# Editing a minibinder against a HupH domain protein

The target was the HupH hydrogenase expression protein C-terminal domain-containing protein from Acidihalobacter.

Target sequence: MPLEDISVKVVHAPPPAGTTPNVRALQSEIATHLEALLQRGETNTIDLRSLPLLPGEREALCAALGRGEISARFDALGEAEIYETGFPGVWWTTLRAESGEVVAELIDIALQPPLLASHPVDVADGLARLRQDLADDENPPETAREDA

Starting minibinder: RRFARRLRIMFSLLRNAIRLARRLARQTGRPIRFYFEVSARDDRGETITLTVDAEFFPDEDRQ

This is the structural model for those sequences.
């Protein structure tokens, strides 16, 4: 019996775990979001857990995006793992509860991962302080207030 | 050379991680033990890592 049993038909039964139409559609969406980031500074997020991915498609997308040079981990009241994919501006984020359960898995298209970017709460706090400083300059403490 | 870019990103992420931890302490009213690690590959393929292990209190201000 020759060696032909080794190779010939084994690979063509199911679609391989590689790129599928869903994976290609996500890659195309990411490209569109990168263009928006470059042209208008717009950030976008793809919530992977909200998508109807077939088995193996998450892993195929992960492989297609690859890994870049930067990774980060934040651990306080749960854990966030963030890494730069092989495409700058495309970040893969996994959020876990304190229990260890994955609660979110995101692809962020941004110059910095949004979890670790300036947060609107912090911006609002700074604005309030700046406005108070301006108000104090317009209404400085009075020496004629009669310290009553 | 992209070494300066990597350092800028690493320090920016570190700074914002500290801000996030302080915000968590304020929002929860609890002391928050916080660990952060950021890594980047250098030009030789070696990994450069910055780490912080600290605790933040809800009423901590500029001290």
């Amino acid at each position: 019996m020759p060696l032909e049993d080794i190779s010939v038909k084994v690979v063509h039964a199911p679609p391989p775990a590689g790129t599928t139409p869903n994976v290609r559609a996500l890659q195309s969406e990411i490209a569109t979001h990168l263009e928006a980031l470059l042209q208008r500074g717009e950030t976008n997020t793809i919530d992977l857990r909200s998508l109807p991915l077939l088995p193996g498609e998450r892993e195929a997308l992960c492989a297609a995006l690859g890994r870049g040079e930067i990774s980060a981990r934040f651990d306080a009241l749960g854990e966030a793992e963030i890494y730069e994919t092989g495409f700058p501006g495309v970040w893969w984020t996994t959020l876990r509860a304190e229990s260890g359960e994955v609660v979110a898995e995101l692809i962020d298209i941004a110059l910095q991962p949004p979890l670790l970017a300036s947060h609107p709460v912090d911006v609002a706090d700074g604005l309030a302080r700046l406005r108070q400083d301006l108000a104090d300059d317009e209404n400085p403490p009075e020496t004629a207030r009669e310290d009553a | 050379r992209r070494f300066a870019r990597r350092l800028r990103i690493m320090f920016s992420l570190l700074r914002n991680a500290i801000r996030l931890a302080r915000r968590l302490a304020r929002q929860t009213g609890r002391p928050i033990r916080f660990y952060f690690e950021v890594s980047a590959r250098d030009d030789r393929g070696e990994t450069i890592t910055l780490t912080v292990d600290a605790e933040f209190f809800p009423d901590e201000d500029r001290q």

All structures and outcomes described here were computed from predicted models of the binding interface, and none was measured.

## Round 1: R6L and L20Q

The edits R6L and L20Q, both in the binder's helix, were disfavored by the calculation. R6 had formed a salt bridge with target E69, while L20 had rested against target F74 and L115. The variant could not be placed on the target with confidence, so its contacts were unknown. Losing a charge pair or putting a polar amide against a hydrophobic surface could each have been responsible. The starting sequence remained the working design.

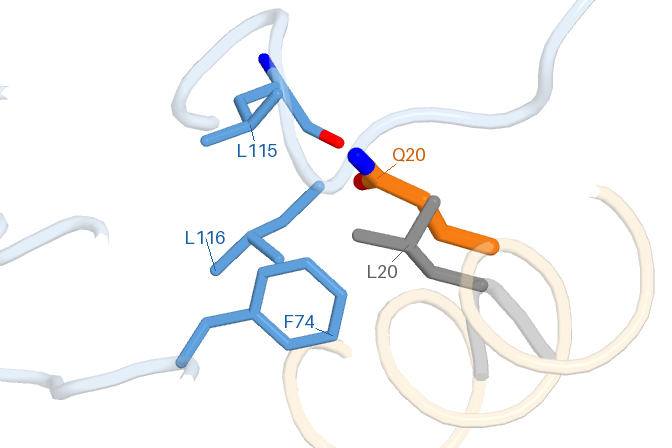
The L20Q edit, with the old side chain in gray, the new one in orange, and target F74, L115 and L116 in blue. Each close-up shows one of several predicted models, with close polar atoms joined by dashes; some don't hold up in repeat predictions, and the text doesn't count them.

## Round 2: R41H

R41H, in the binder's strand, was neither favored nor disfavored. Arginine and histidine both made a backbone hydrogen bond with the backbone of target E69. Such a bond uses no side-chain atoms, which probably explained the tolerance. The working design kept R41.

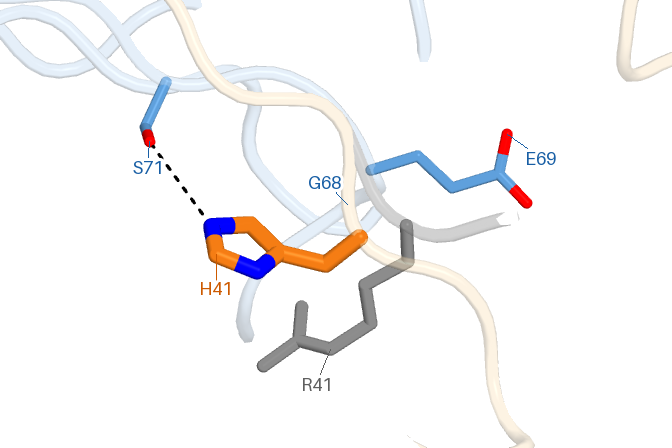
The R41H edit beside target G68, E69 and S71.

## Round 3: R5I and R23Q

Together, the helix edits R5I and R23Q were disfavored. Binder position 5 had no consistent contact with the target in either form. R23, however, had lain against target H119 and paired with target D122, and the shorter, neutral glutamine kept neither interaction. Binder R19 took up a salt bridge with D122, while binder E37 lost its own with target R73.

The contacts pointed to R23Q as the likelier cause, although an indirect effect of R5I could not be excluded. Both edits were dropped.

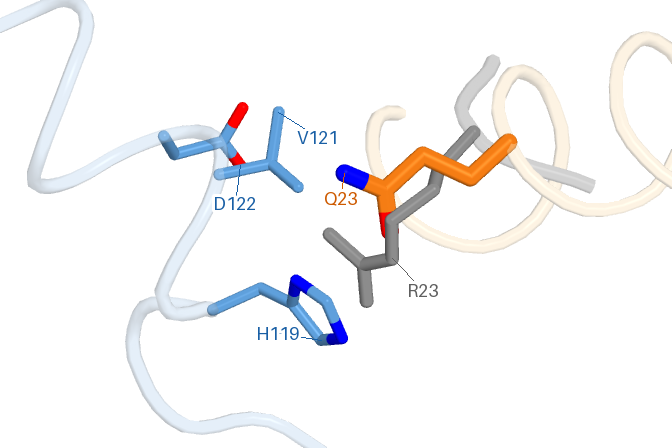
The R23Q edit near target H119, V121 and D122.

## Round 4: A40R

The strand edit A40R was favored by the calculation. The small alanine had only grazed target E69 and I70, whereas arginine reached along E69 and formed a salt bridge with it. Nearby, binder R6 gave up its packing against E69 but gained a salt bridge with target E84. The pairing between binder E37 and target R73 was lost.

A longer side chain appeared to make use of surface that alanine left uncovered, though this edit could not separate the value of length from that of charge. R40 entered the working design.

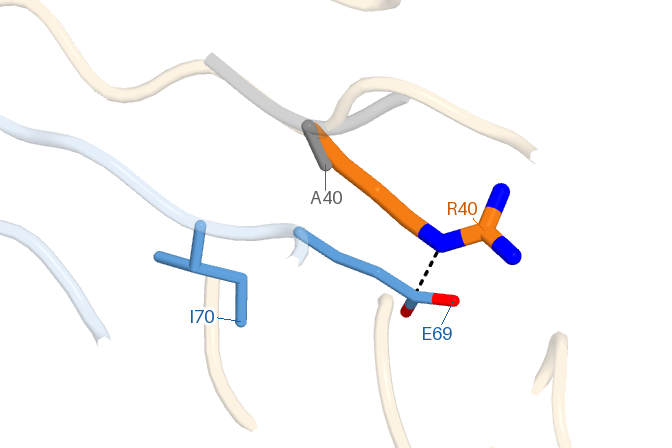
The A40R edit with target E69 and I70.

## Round 5: R19P and Y35E

R19P in the helix, combined with Y35E in the strand, was strongly disfavored. R19 had made only marginal contact with target D122. Y35 had leaned on target R73 and shared a backbone hydrogen bond with target D75. No reliable arrangement of the complex emerged after the edits.

Proline lacks the backbone amide hydrogen that a helix uses, so it can do damage even where the side chain hardly meets the target. Glutamate also removed an aromatic surface and placed a negative charge near D75. Either could have contributed, and the working design was left as it was.

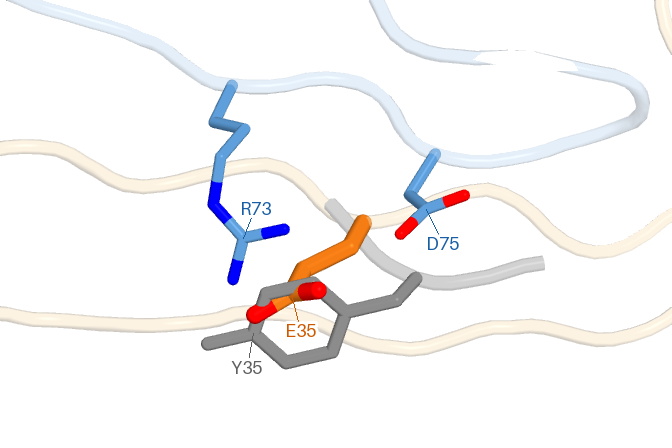
The Y35E edit with target R73 and D75, shown with the variant laid onto the earlier design's pose.

## Round 6: R2Y

With R2Y, near the start of the binder's helix, the calculation showed no real preference. R2 had formed a salt bridge with target E69, and tyrosine found no lasting contact in its place. Binder R6 and R40 also paired with E69 in the working design, so the bridge from R2 may have been redundant. The edit was not adopted.

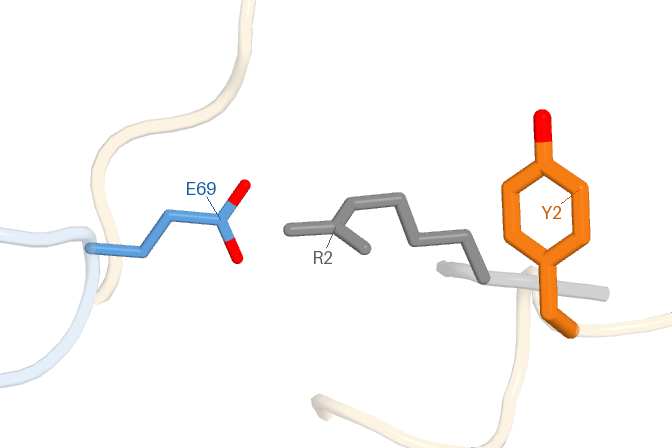
The R2Y edit and target E69.

## Round 7: L20M and R40I

The helix edit L20M and the strand edit R40I were disfavored as a pair. Methionine touched target F74 and L115, as leucine had. Isoleucine at position 40 lay against target I70 and gave up both the packing and the salt bridge with target E69.

Other contacts shifted too. Binder R2 and R6 lost salt bridges with target E69 and E84, respectively, and binder A17 lost touch with F74. In exchange, binder R5 paired with E84, and binder R6 and R41 settled against E69. With so much rearranged, the cost could not be assigned to one edit. The working design retained L20 and R40.

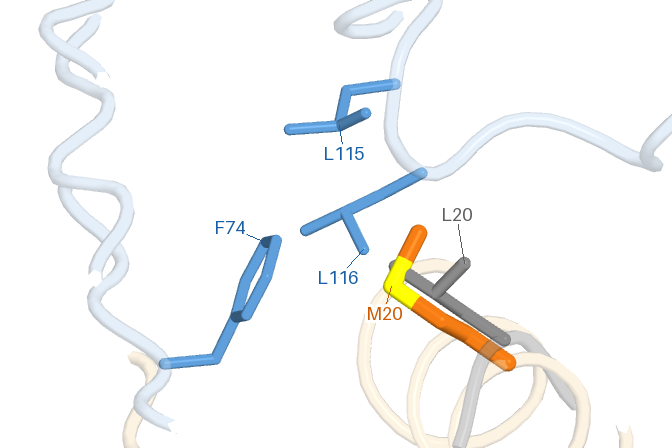
The L20M edit among target F74, L115 and L116.

## Round 8: F36Y

F36Y, in the middle of the binder's strand contacts, was heavily disfavored by the calculation. F36 had nestled among target A72, R73, F74 and L116, touching both a strand and a helix of the target. With tyrosine there, the prediction gave no trustworthy placement of the binder.

The two side chains differ only by a hydroxyl group. A likely explanation was that this largely hydrophobic site offered the hydroxyl too little room or no hydrogen-bond partner. F36 stayed.

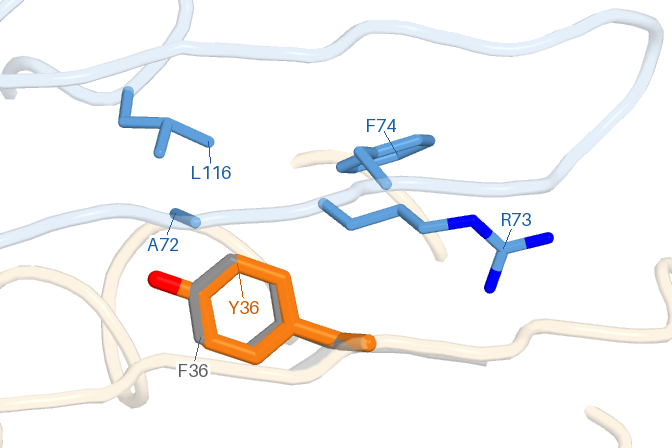
The F36Y edit with target A72, R73, F74 and L116.

## Round 9: Y35L and R41I

Two strand edits, Y35L and R41I, were disfavored. Both positions kept their backbone hydrogen bonds, to target D75 and E69 respectively, but leucine lost the contact that tyrosine had made with target R73. An aromatic ring offers arginine a broad, flat face that leucine cannot supply, making Y35L the more plausible source of the penalty. Neither edit was carried forward from this round.

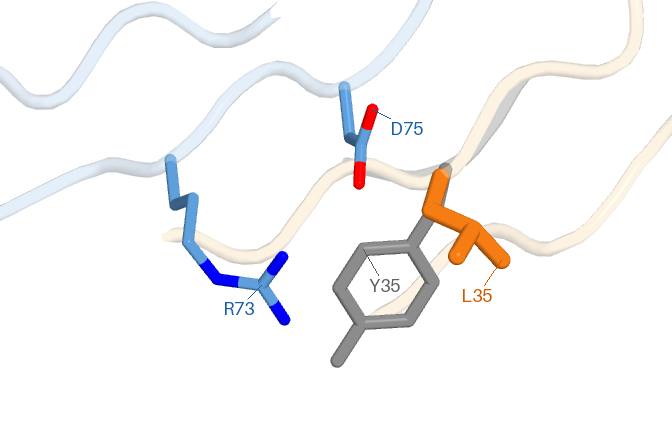
The Y35L edit next to target R73 and D75.

## Round 10: L13M and R40L

L13M in the helix and R40L in the strand came out about level with the working design. Methionine preserved the contacts of L13 with target P113 and L116, and exchanged target Q112 for I70. Leucine at position 40 still lay against target E69, though without a salt bridge, and binder F36 lost contact with target R73.

Unless M13 was offsetting a loss, covering E69 may have mattered more at position 40 than pairing with its charge. That would fit the earlier results with alanine and isoleucine, neither of which packed against E69. The working design did not change.

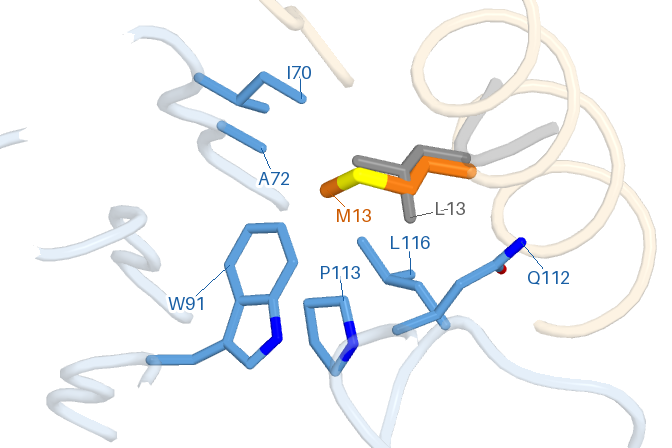
The L13M edit with target I70, A72, W91, Q112, P113 and L116.

## Round 11: F34L and F36V

The strand edits F34L and F36V were disfavored by the calculation. F34 had covered target F74 and A76, but leucine merely brushed target D75 and A76. Valine at position 36 held on to F74 while losing target A72, R73 and L116. The binder's helix also suffered: N16, L20 and L24 lost packing against target A117, L115 and F74, respectively.

Both replacements were hydrophobic, so the result suggested that this region also needed the bulk of one or both rings. Both phenylalanines were retained.

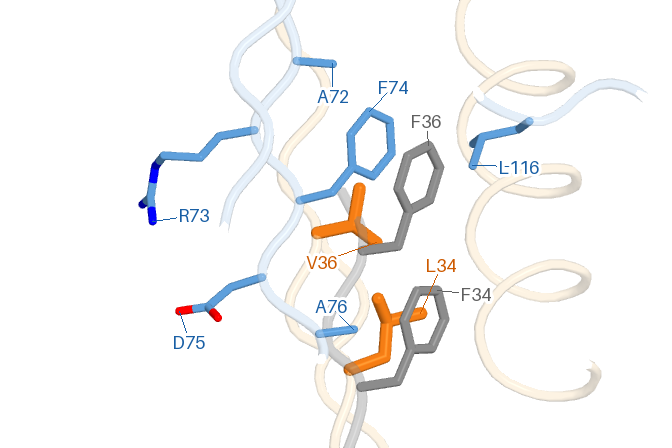
The F34L and F36V edits with target A72, R73, F74, D75, A76 and L116.

## Round 12: R6K and V38A

Combining R6K in the helix with V38A in the strand gave a disfavored variant. R6 had bridged to both target E69 and E84, whereas lysine paired only with E84 and lay against target I70. Alanine at position 38 still touched target A72.

Elsewhere, binder I9 reached target W91, binder L24 moved from target F74 to A76, and binder E37 regained its bridge with target R73. Binder L20 and R23 lost their packing against target L115 and H119. Lysine's smaller charged group and alanine's reduced volume were both plausible causes, and neither edit was kept.

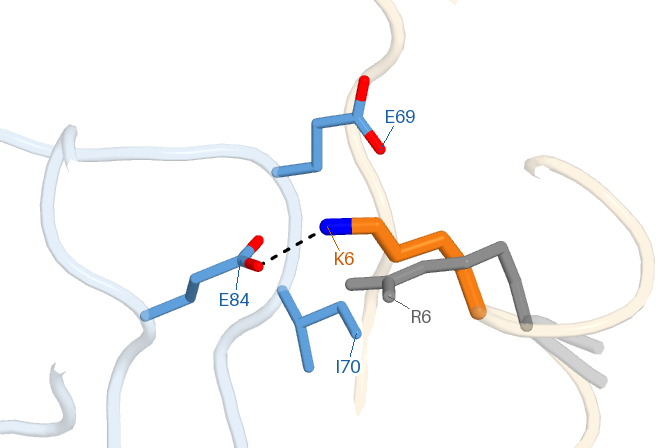
The R6K edit near target E69, I70 and E84.

## Round 13: N16G and R41I

The helix edit N16G, together with the strand edit R41I, was favored. N16 had touched target L116 and A117 and hydrogen-bonded to the backbone of L116. Glycine scarcely reached L116, but binder R19 now supplied a hydrogen bond to that backbone. I41 preserved the backbone bond with target E69.

The contacts did not fully explain the gain, especially as glycine usually destabilizes a helix. Removing the side chain may have let the helix sit more comfortably against the target, but neither edit was tested alone. Both joined the working design.

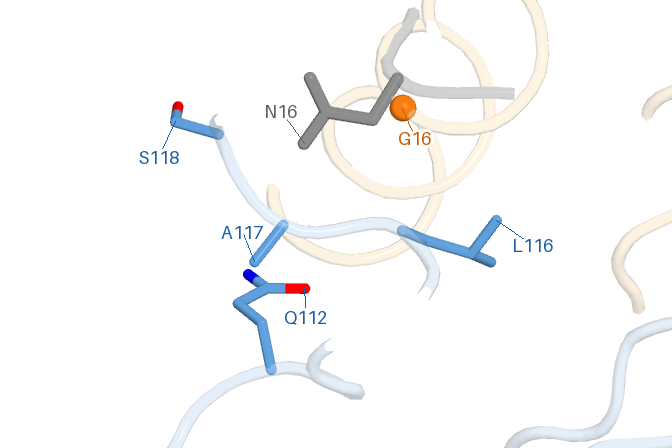
The N16G edit with target Q112, L116, A117 and S118.

## Round 14: G16L and I41K

G16L and I41K, at the same two binder positions, were sharply disfavored. G16 had sat at the edge of target L116, and I41 had bonded through its backbone to target E69. The new complex was too uncertain for its contacts to be read.

Position 41 had already accommodated arginine, histidine and isoleucine, so lysine seemed the lesser suspect. More probably, leucine was too bulky for the place where the binder's helix passed L116. The working design kept G16 and I41.

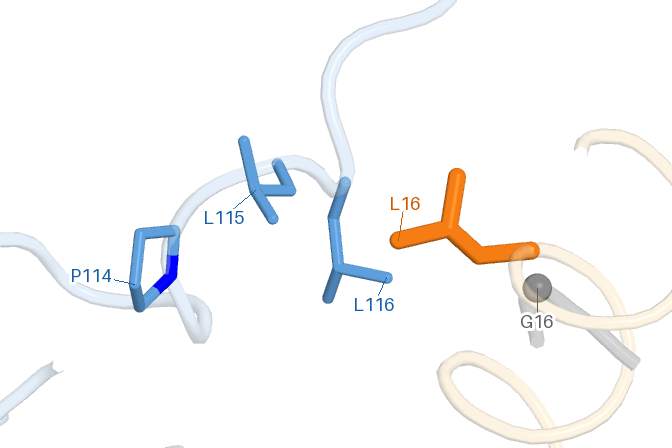
The G16L edit beside target P114, L115 and L116.

## Round 15: A17K and R23L

The helix edits A17K and R23L were strongly disfavored by the calculation. A17 had faced target F74 and R23 had rested on target H119, but the variant had no dependable predicted position on the target. Lysine probably forced a long, charged side chain into a tight hydrophobic space. Leucine at position 23 also removed a positive charge near target D122, which may have added to the cost. Both edits were discarded.

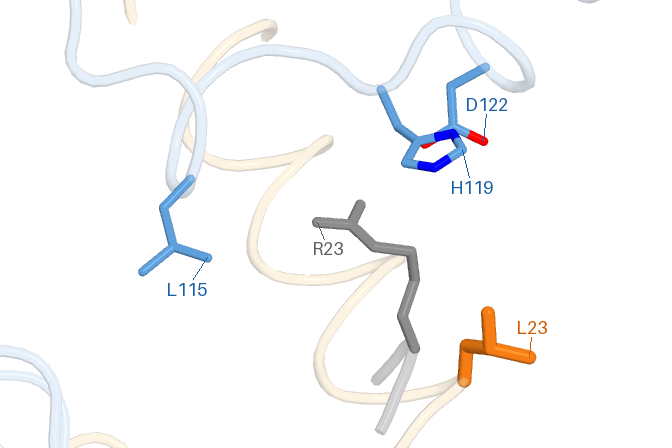
The R23L edit with target L115, H119 and D122, shown with the variant superimposed on the earlier design's pose.

## Round 16: L24Q and Y35I

L24Q in the helix and Y35I in the strand were disfavored by a wide margin. Glutamine stayed against target L77 but lost the contact that L24 had made with target F74. Isoleucine kept the backbone bond to target D75 and, like leucine in round 9, failed to cover target R73. Binder F36 also lost contact with target R73 and L116.

Together the edits appeared to loosen the hydrophobic center of the interface from both sides. L24 and Y35 remained in the working design.

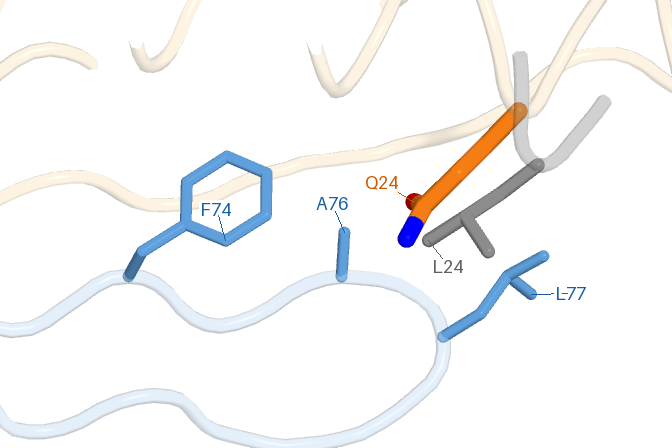
The L24Q edit with target F74, A76 and L77.

## Round 17: I9L and S39T

I9L in the helix and S39T in the strand were favored by the calculation. Leucine kept the contact with target I70 and also reached target W91. Threonine made the same backbone hydrogen bond to target S71 as serine had.

Leucine generally suits helices better than isoleucine does, and the beta-branched threonine suits strands. Better packing, better backbone preferences or both could therefore have produced the gain. Both edits were carried forward.

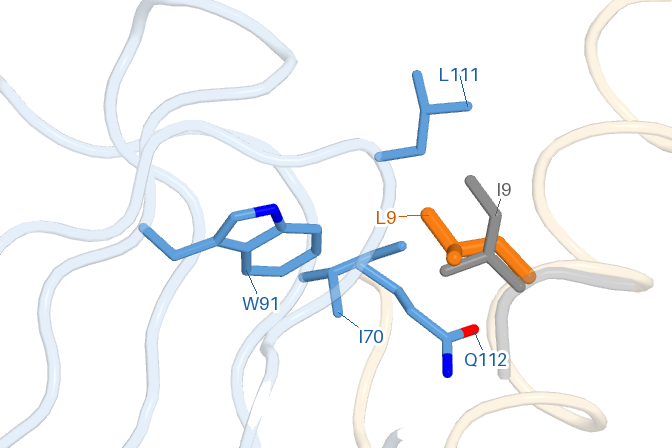
The I9L edit among target I70, W91, L111 and Q112.

## The final design

The best design carried I9L, N16G, S39T, A40R and R41I. The calculation favored it strongly over the starting minibinder, and its interface was predicted with confidence.

Final sequence: RRFARRLRLMFSLLRGAIRLARRLARQTGRPIRFYFEVTRIDDRGETITLTVDAEFFPDEDRQ

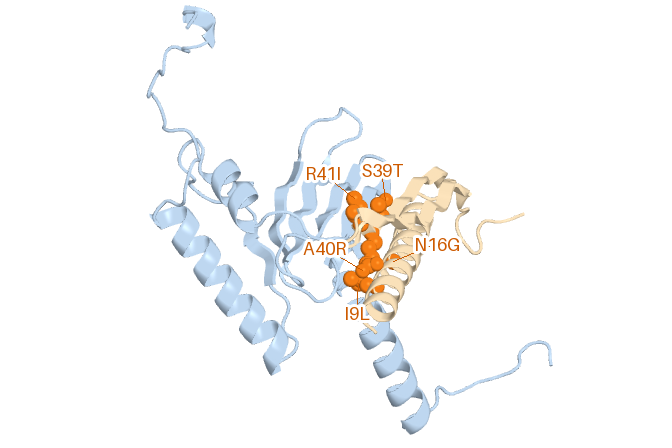
The whole final complex, with the target in pale blue, the binder in pale orange, and the side chains that differ from the start as orange spheres.

## What this target wants from a binder

The predictions favored a binder that paired a strand with the target's strand and laid a helix over the adjoining hydrophobic surface. Binder positions 35, 37, 39 and 41 made backbone hydrogen bonds with target D75, R73, S71 and E69. Position 41 accepted varied side chains, while designs did best with tyrosine at 35, covering R73.

At the center, target F74, L115 and L116 were met by binder L13, A17, L20, A21, L24, F34 and F36. The preferred pattern was phenylalanine on the strand, with leucines and small residues on the helix, including glycine at 16. Binder L9 extended this surface to target I70 and W91.

At the edges, the favored designs set arginines against acidic groups: binder R6 with target E69 and E84, and binder R23 with target D122. Binder position 40 appeared to need a side chain that reached E69, as arginine and leucine did, whereas binder R2 was dispensable.

The clearest thing to avoid was an added hydroxyl at binder position 36. Less directly, through paired edits, the predictions also argued against smaller residues at 34 and 36, polar or charged ones at 17, 20 and 24, a bulky leucine at 16, and proline within the helix.